Nanobody mutations against a bacterial DUF503 protein

A phenylalanine is the lone aromatic residue at this site on a bacterial DUF503 domain-containing protein. It sits on a strand between two acidic residues, next to a helix bearing both charged and hydrophobic side chains. All structures and outcomes here came from computational prediction, and nothing was measured at the bench.

Target sequence: MTAVGLLTVDLQIPGSRSLKSKRKVVKSIVARLRQRFNVAVAEVDYLDKWQRCLIGVSAVSNDARHVDSQLRKALDSIEGMGLAVILDFEIEIL

Starting nanobody: QVQLQESGGGTVQPGGSLKLSCSAAPELTLSEYSVGWFRQAPGQEREFVAGILWPGGTTYYADSVKGRFTISRDNAMNAVYLQMNSVKAEDTAVYYCAASRSGRLRDRIEEIEYWGQGTQVTVSS

Predicted structure:
Amino acid sequence: MTAVGLLTVDLQIPGSRSLKSKRKVVKSIVARLRQRFNVAVAEVDYLDKWQRCLIGVSAVSNDARHVDSQLRKALDSIEGMGLAVILDFEIEIL
Amino acid sequence: QVQLQESGGGTVQPGGSLKLSCSAAPELTLSEYSVGWFRQAPGQEREFVAGILWPGGTTYYADSVKGRFTISRDNAMNAVYLQMNSVKAEDTAVYYCAASRSGRLRDRIEEIEYWGQGTQVTVSS
């Protein structure tokens, strides 16, 4: 059975003083997630905010528990990067 | 079987202080959950008080308690606490500990996986 999951992560990027500096942080987060995990990832909201972004991460597998585990590991990886503060998140298994 | 247990409730005078504790059973590792406190006065809906987001540990509060209450956790003791300062009559309620694998608890009460049984706090002169 195909399982699909979506993680959305609401992030604050303290100290960013321009859209350019925010985008540099976001690109780093996105690249690291793509490198470590088999996921699709993008910034999906707050695109014009200097210190805020919403990142979407999706995974697919034949096992919903594996999808959930991978998304939680991705979430933990975001925290461990130390580049942003997690304000909130949601994981939905479709 | 009870997986979250509150303690520390009681009667306190307005302006006083009280510390609530919530202990989790060993099979429930609170450091892997968003945790928090809700309260319910008679005839009212259960309302959010304070929470700690997992991962990251961001704390957040209902406007009515911000600046007066402090939430904390001790991962070694597998416990979460609510320090209540400058208490008011409207703080009188049963206080419930909550844990969830979701993000912030405030708008996700139906997604909360574990509830304590509650501890009464009464603020009276």
């Amino acid at each position: 059975m195909t399982a699909v999951g979506l993680l959305t992560v609401d992030l604050q990027i303290p100290g960013s003083r321009s859209l350019k500096s925010k985008r540099k942080v976001v690109k780093s987060i996105v690249a690291r997630l793509r490198q470590r995990f088999n996921v699709a990832v993008a910034e999906v909201d707050y695109l014009d905010k200097w210190q805020r972004c919403l990142i979407g991460v999706s995974a697919v597998s034949n096992d919903a528990r594996h999808v959930d585990s991978q998304l939680r590991k991705a979430l933990d990886s975001i925290e461990g990067m130390g580049l942003a503060v997690i304000l909130d998140f949601e994981i939905e298994i479709l | 079987q009870v997986q979250l247990q509150e303690s520390g409730g009681g009667t306190v005078q307005p302006g006083g202080s009280l510390k609530l504790s919530c202990s989790a059973a060993p099979e429930l590792t609170l450091s892997e959950y968003s945790v928090g406190w809700f309260r319910q006065a008679p005839g009212q809906e259960r309302e959010f008080v304070a929470g700690i987001l997992w991962p990251g540990g961001t704390t957040y509060y209902a406007d009515s308690v911000k600046g007066r209450f402090t939430i904390s956790r001790d991962n070694a003791m597998n416990a979460v606490y609510l320090q209540m300062n400058s208490v008011k009559a409207e703080d009188t309620a049963v206080y419930y500990c909550a844990a969830s694998r979701s993000g912030r608890l405030r708008d996700r009460i139906e997604e909360i996986e574990y509830w304590g049984q509650g501890t009464q706090v009464t603020v009276s002169s």

Numbering runs sequentially along each chain, without an antibody scheme. Each trial was built on the best design so far, called the parent, and compared with it.

At the start, the binder's CDR2 laid Leu53 against the target strand from Ile86 to Phe89, with Pro55 nearby and Thr58 hydrogen bonded to the Ile86 backbone. In CDR3, Arg101 reached the target's helix, while Arg104 and Arg108 met its Asp88.

Trial 1 changed the binder's proline 55 to arginine, and predicted binding appeared greatly diminished. Pro55 had rested against the target's Leu75, Glu79 and Phe89, whereas the variant could not be placed reliably. Glu79 might seem a good partner for arginine, but a long, charged side chain probably suited the two hydrophobic neighbors poorly.

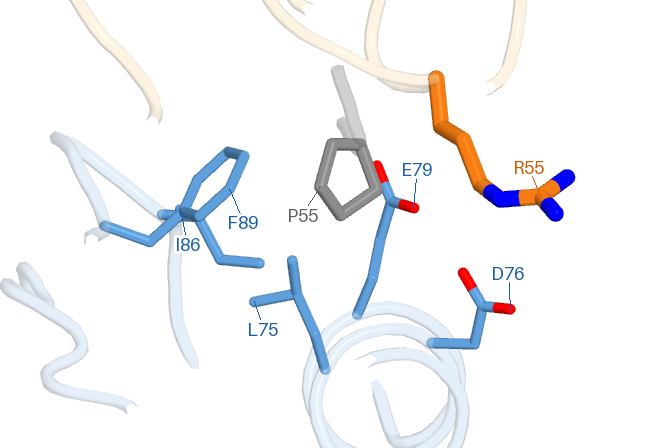
Proline 55 to arginine near the target's Leu75, Glu79 and Phe89, with the old side chain gray, the new one orange and target residues blue. Each close-up shows one of several predicted models, with close polar atoms joined by dashes; the text goes by what most predictions agree on, which may be fewer bonds.

Trial 2 combined tyrosine 60 to lysine in CDR2 with arginine 101 to threonine, and computed binding probably deteriorated sharply. Tyr60 had no steady target contact. Arg101 had formed a salt bridge with the target's Asp68, and lay against its Arg72 with a backbone hydrogen bond, despite their like charges. No dependable complex emerged, and this trial alone could not apportion the blame.

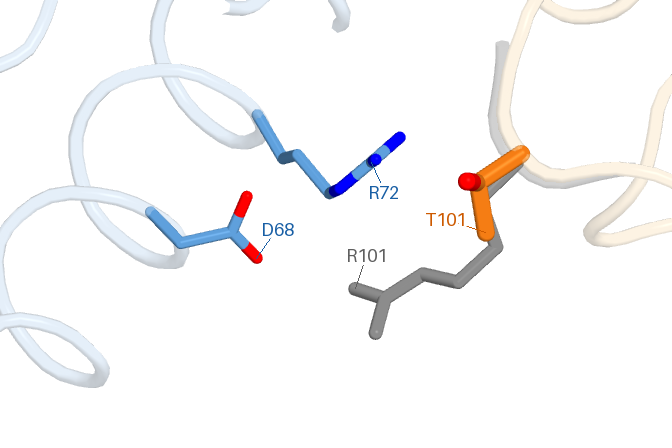
Arginine 101 to threonine, laid onto the parent's pose, beside the target's Asp68 and Arg72.

Trial 3 paired glycine 103 to arginine with arginine 108 to glutamine, both in CDR3, and the predicted interface was likely far worse than the parent's. Gly103 had grazed the target's Asp88 and Phe89, and Arg108 had formed a salt bridge with Asp88. The variant's position was uncertain. Crowding at 103, the lost charge at 108, or both could have been responsible.

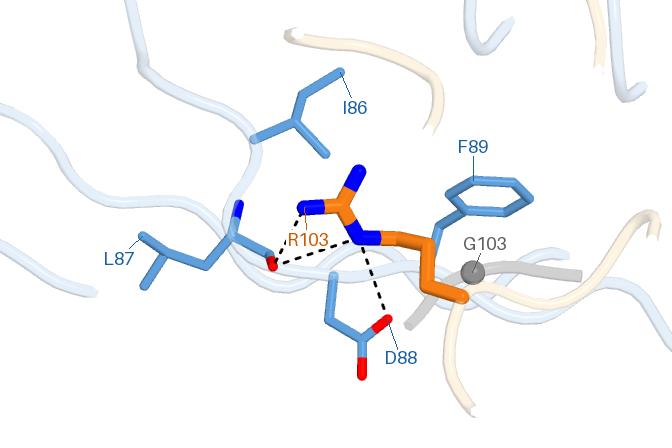
Glycine 103 to arginine beside the target strand from Ile86 to Phe89.

Trial 4 made arginine 101 to threonine alone, and the modeling suggested much looser binding, with no trustworthy placement. Threonine is neutral and short, so it could not reproduce the salt bridge to the target's Asp68. This mutation was enough to account for trial 2, leaving the effect of Lys60 open.

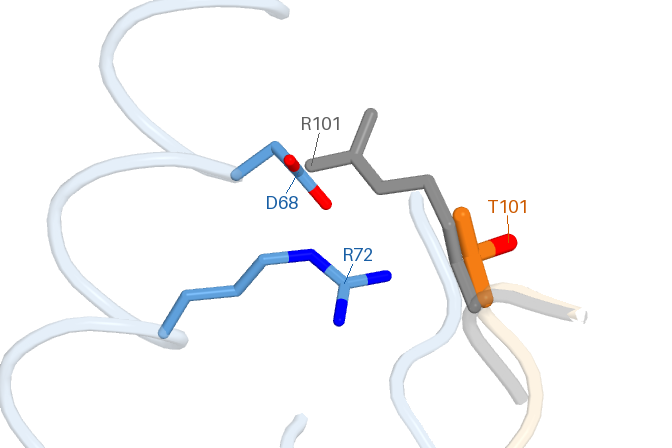
Arginine 101 to threonine as a single mutation, overlaid on the parent's pose near the target's Asp68 and Arg72.

In trial 5, carrying leucine 53 to serine, the computed complex appeared far less stable than the parent. Leu53 had covered the target's Ile86, Leu87, Asp88 and Phe89, and the variant found no convincing docking position. A small hydroxyl side chain presumably left that largely hydrophobic stretch poorly covered.

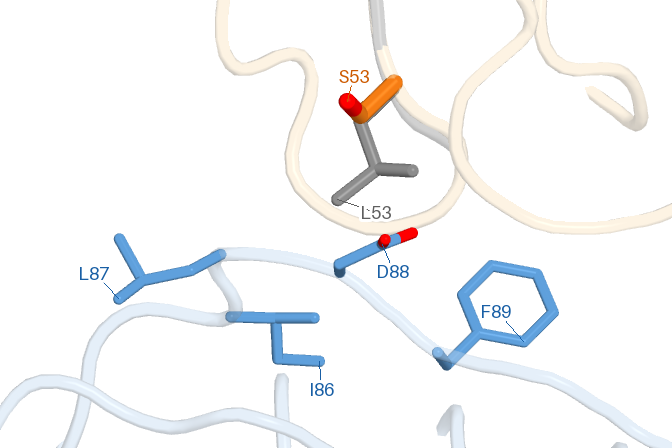
Leucine 53 to serine, laid onto the parent's pose, facing the target's Ile86, Leu87, Asp88 and Phe89.

Trial 6 changed arginine 101 to proline, and predicted binding appeared severely weakened, without a reliable complex. Like threonine, proline offers no charge for the target's Asp68 and little length to lie along Arg72. It also restricts the backbone, but the shared loss of arginine was the simpler explanation for both results.

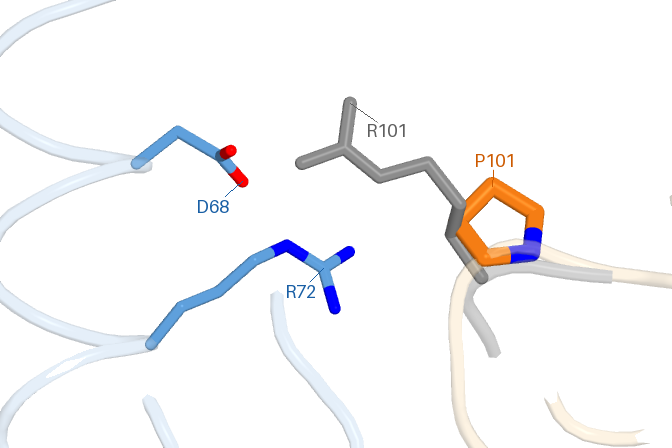
Arginine 101 to proline, overlaid on the parent's pose, with the target's Asp68 and Arg72.

For trial 7, arginine 108 to tyrosine, modeled binding probably deteriorated a great deal. The salt bridge to the target's Asp88 gave way to an uncertain arrangement. Tyrosine, like the glutamine in trial 3, can hydrogen bond but is neutral, suggesting that this acidic stretch favored a positive charge at 108.

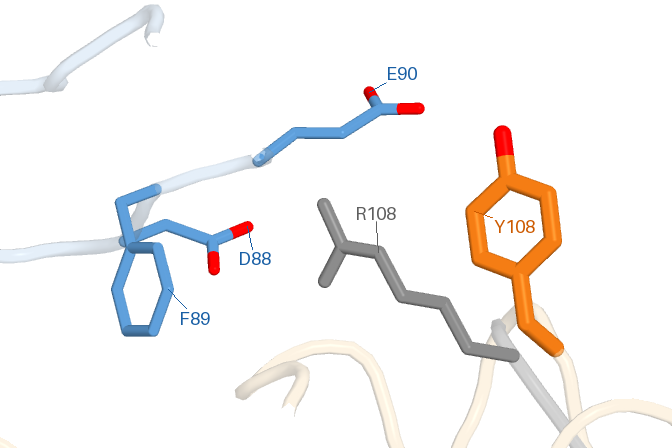
Arginine 108 to tyrosine, laid onto the parent's pose, near the target's Asp88, Phe89 and Glu90.

Trial 8 joined leucine 53 to tyrosine with serine 102 to proline in CDR3, and the predicted interface was likely much poorer than the parent's. Leu53 had lain along the target strand, Ser102 had only brushed its Phe89, and the variant could not be positioned with confidence. The ring may have been too bulky, or proline may have distorted the loop.

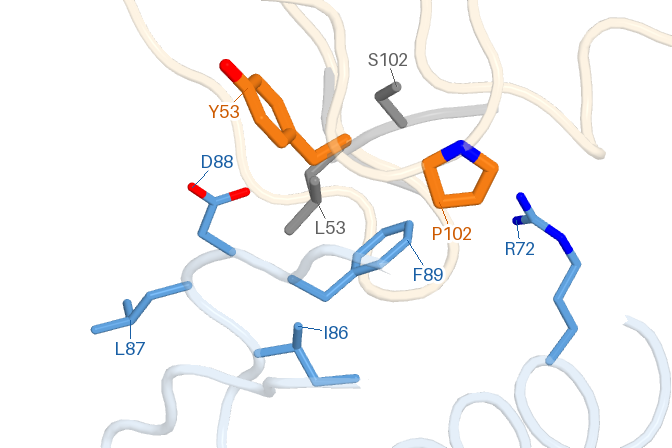
Leucine 53 to tyrosine and serine 102 to proline, overlaid on the parent's pose, with the target's Arg72 and Ile86 to Phe89.

Trial 9 combined serine 102 to asparagine with glutamate 113 to aspartate in CDR3, and the modeled complex suggested tighter binding. Where serine had brushed the target's Phe89, Asn102 lay against Glu90 and hydrogen bonded to the Ile91 backbone. The binder's Trp54 also gained contact with Leu75 and Phe89, and Pro55 with Ile86. Residue 113 had no steady contact in either form, so asparagine's longer polar reach was the likelier cause, though it was not isolated. Both mutations were carried forward.

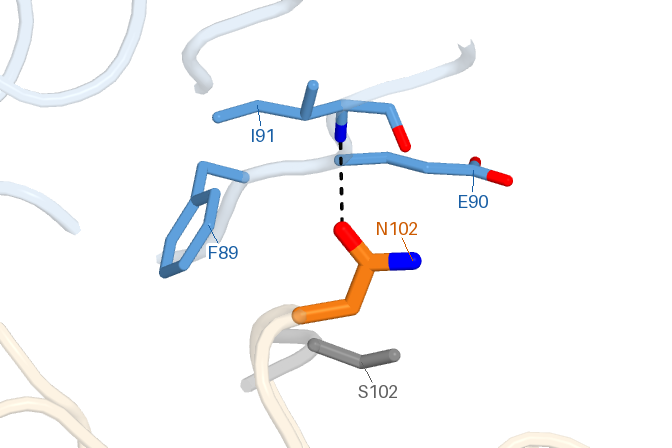
Serine 102 to asparagine beside the target's Phe89, Glu90 and Ile91.

In trial 10, with proline 55 to tyrosine and glycine 103 to methionine, the predicted complex appeared far less stable than the parent. Pro55 had nestled among the target's Leu75, Glu79, Ile86 and Phe89, while Gly103 made a backbone-to-backbone hydrogen bond with Phe89. No credible placement remained. Both mutations added bulk where the chains ran close, so either might have pushed them apart.

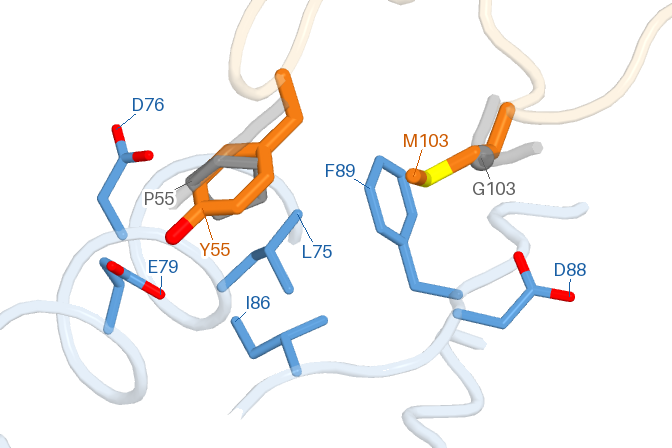
Proline 55 to tyrosine and glycine 103 to methionine, with the target's Leu75, Glu79, Ile86, Asp88 and Phe89.

Trial 11 made tyrosine 60 to lysine alone, and predicted binding appeared enhanced. Tyrosine had held no steady contact, but Lys60 lay against the target's Asp88, formed a salt bridge with it and hydrogen bonded to the Leu87 backbone. The binder's Arg104 gained a salt bridge to Glu90 and Asn102 touched Ile91, although the recent gains at Trp54 and Pro55 disappeared. A flexible positive side chain apparently suited this acidic strand, which also pointed to Thr101 as the problem in trial 2. Lys60 was kept.

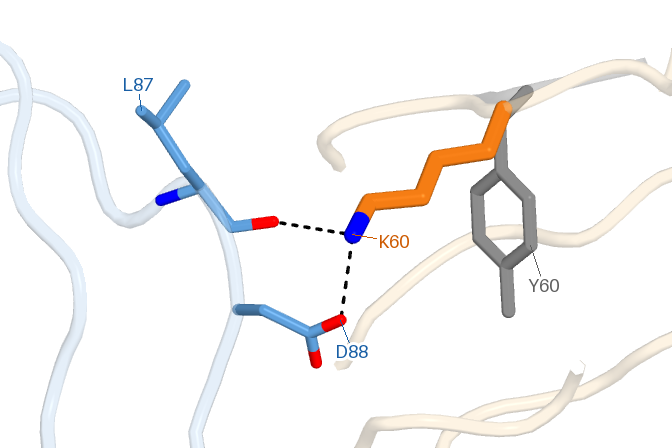
Tyrosine 60 to lysine near the target's Leu87 and Asp88.

For trial 12, proline 55 to valine plus glutamate 110 to aspartate in CDR3, computed binding probably improved. Val55 retained proline's contacts with the target's Leu75, Glu79 and Phe89 and added Ile86, while residue 110 had no steady contact before or after. The binder's Trp54 settled against Arg72 and Leu75, and Glu32 in CDR1 made a backbone hydrogen bond to Arg72. In exchange, Gly103 lost its bond to Phe89, and Asn102 lost its Glu90 contact and earlier bond to Ile91. Compact, hydrophobic valine plausibly fitted better than arginine or tyrosine had, though Asp110 may have contributed. Both mutations entered the parent.

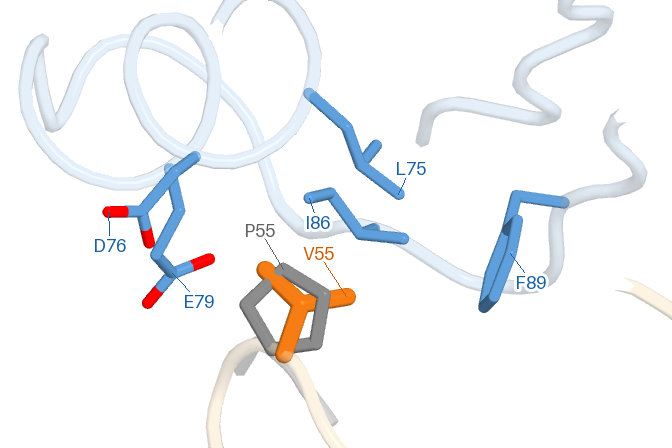
Proline 55 to valine among the target's Leu75, Glu79, Ile86 and Phe89.

Trial 13 combined leucine 53 to aspartate with asparagine 102 to leucine, and the predicted interface was likely far worse than the parent's. Leu53 had contacted the target's Phe89. Asn102 by now hydrogen bonded to Asp68 and Arg72 and lay against Ile91, backbone bonded to backbone. The variant had no dependable placement. Putting a charge by an aromatic ring and removing a hydrogen-bonding amide were both plausible costs.

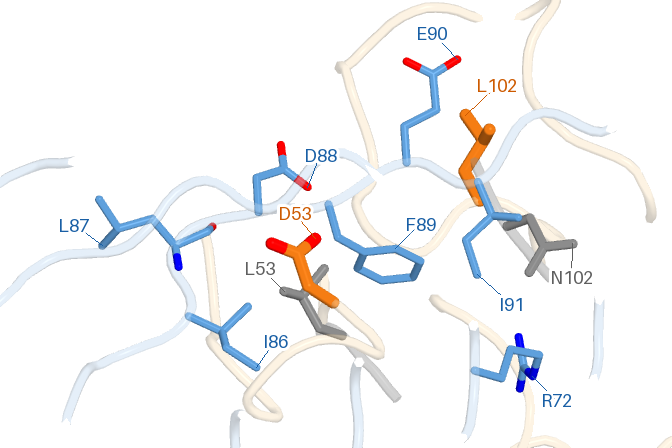
Leucine 53 to aspartate and asparagine 102 to leucine, laid onto the parent's pose, with the target's Arg72 and Ile86 to Ile91.

Trial 14 paired serine 34 to tryptophan in CDR1 with asparagine 102 to histidine, and the modeling suggested greatly loosened binding, with the docking left uncertain. Ser34 had just skimmed the target's Phe89, perhaps leaving too little room for tryptophan. Histidine's ring may also have failed to match asparagine's bonds to Asp68 and Arg72.

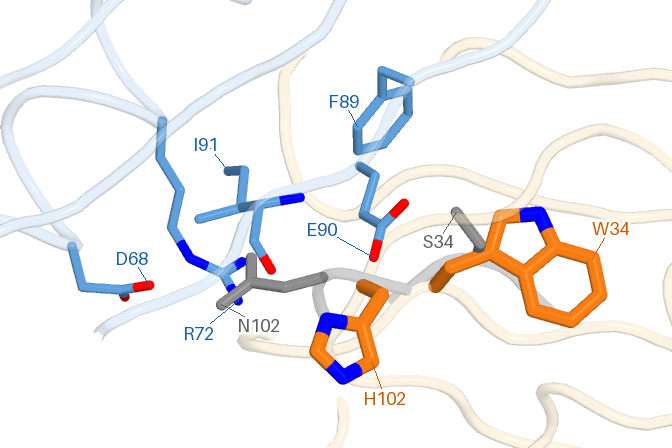
Serine 34 to tryptophan and asparagine 102 to histidine, with the target's Asp68, Arg72 and Phe89 to Ile91.

In trial 15, carrying serine 34 to aspartate, the computed complex appeared much less stable than the parent. Asp34 made fuller contact with the target's Phe89 than serine had, but came close to its Asp88. The binder's Glu32 lost its bond to Arg72, and Asn102 lost its Asp68 bond and its packing against Ile91. Repulsion between the two aspartates probably unsettled the interface.

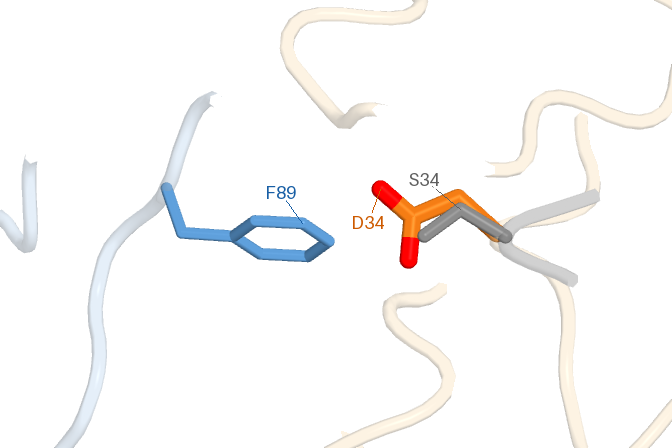
Serine 34 to aspartate next to the target's Phe89.

Trial 16 combined serine 34 to aspartate with leucine 53 to isoleucine, and predicted binding appeared strongly diminished. Ile53 touched the target's Ile86 instead of Phe89, Asp34 again sat near Asp88, and the same Glu32 and Asn102 contacts vanished. Isoleucine did not rescue the aspartate, but its own effect remained unknown.

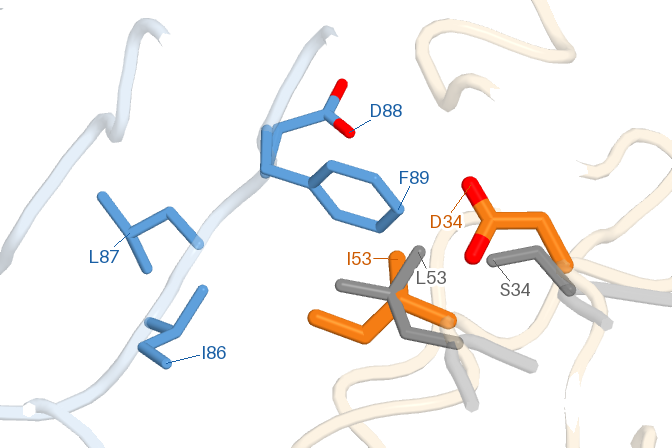
Serine 34 to aspartate and leucine 53 to isoleucine beside the target's Ile86 to Phe89.

The best design was therefore that of trial 12, carrying Val55, Lys60, Asn102, Asp110 and Asp113. Its interface was confidently modeled, and its predicted binding was far better than at the start.

Final nanobody: QVQLQESGGGTVQPGGSLKLSCSAAPELTLSEYSVGWFRQAPGQEREFVAGILWVGGTTKYADSVKGRFTISRDNAMNAVYLQMNSVKAEDTAVYYCAASRNGRLRDRIDEIDYWGQGTQVTVSS

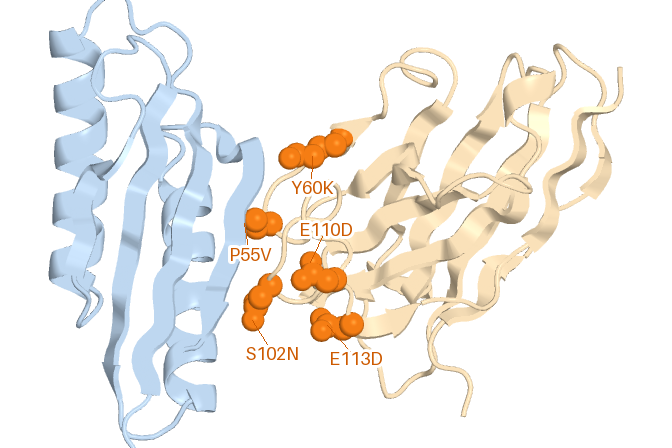
The whole final complex, with the target pale blue, the binder pale orange and side chains that differ from the start as orange spheres.

The predictions favored hydrophobic cover for the target's Phe89, Leu75 and Ile86, supplied by the binder's Leu53, Trp54 and a compact Val55. They favored positive side chains along the acidic strand, where Lys60 finally paired with Asp88, Arg108 with Glu90, and Arg104 with both. At the helix, they favored Arg101 for the target's Asp68, alongside an asparagine at 102 that hydrogen bonded to Asp68, Arg72 and the Ile91 backbone.

The things to avoid, by these predictions, were replacing Arg101 or Arg108 with neutral residues, serine at 53, arginine at 55, and a negative charge at 34 near the target's Asp88. Bulky residues at 34, 53 and 103, and tyrosine at 55, also looked unfavorable, though they were tried only alongside other mutations.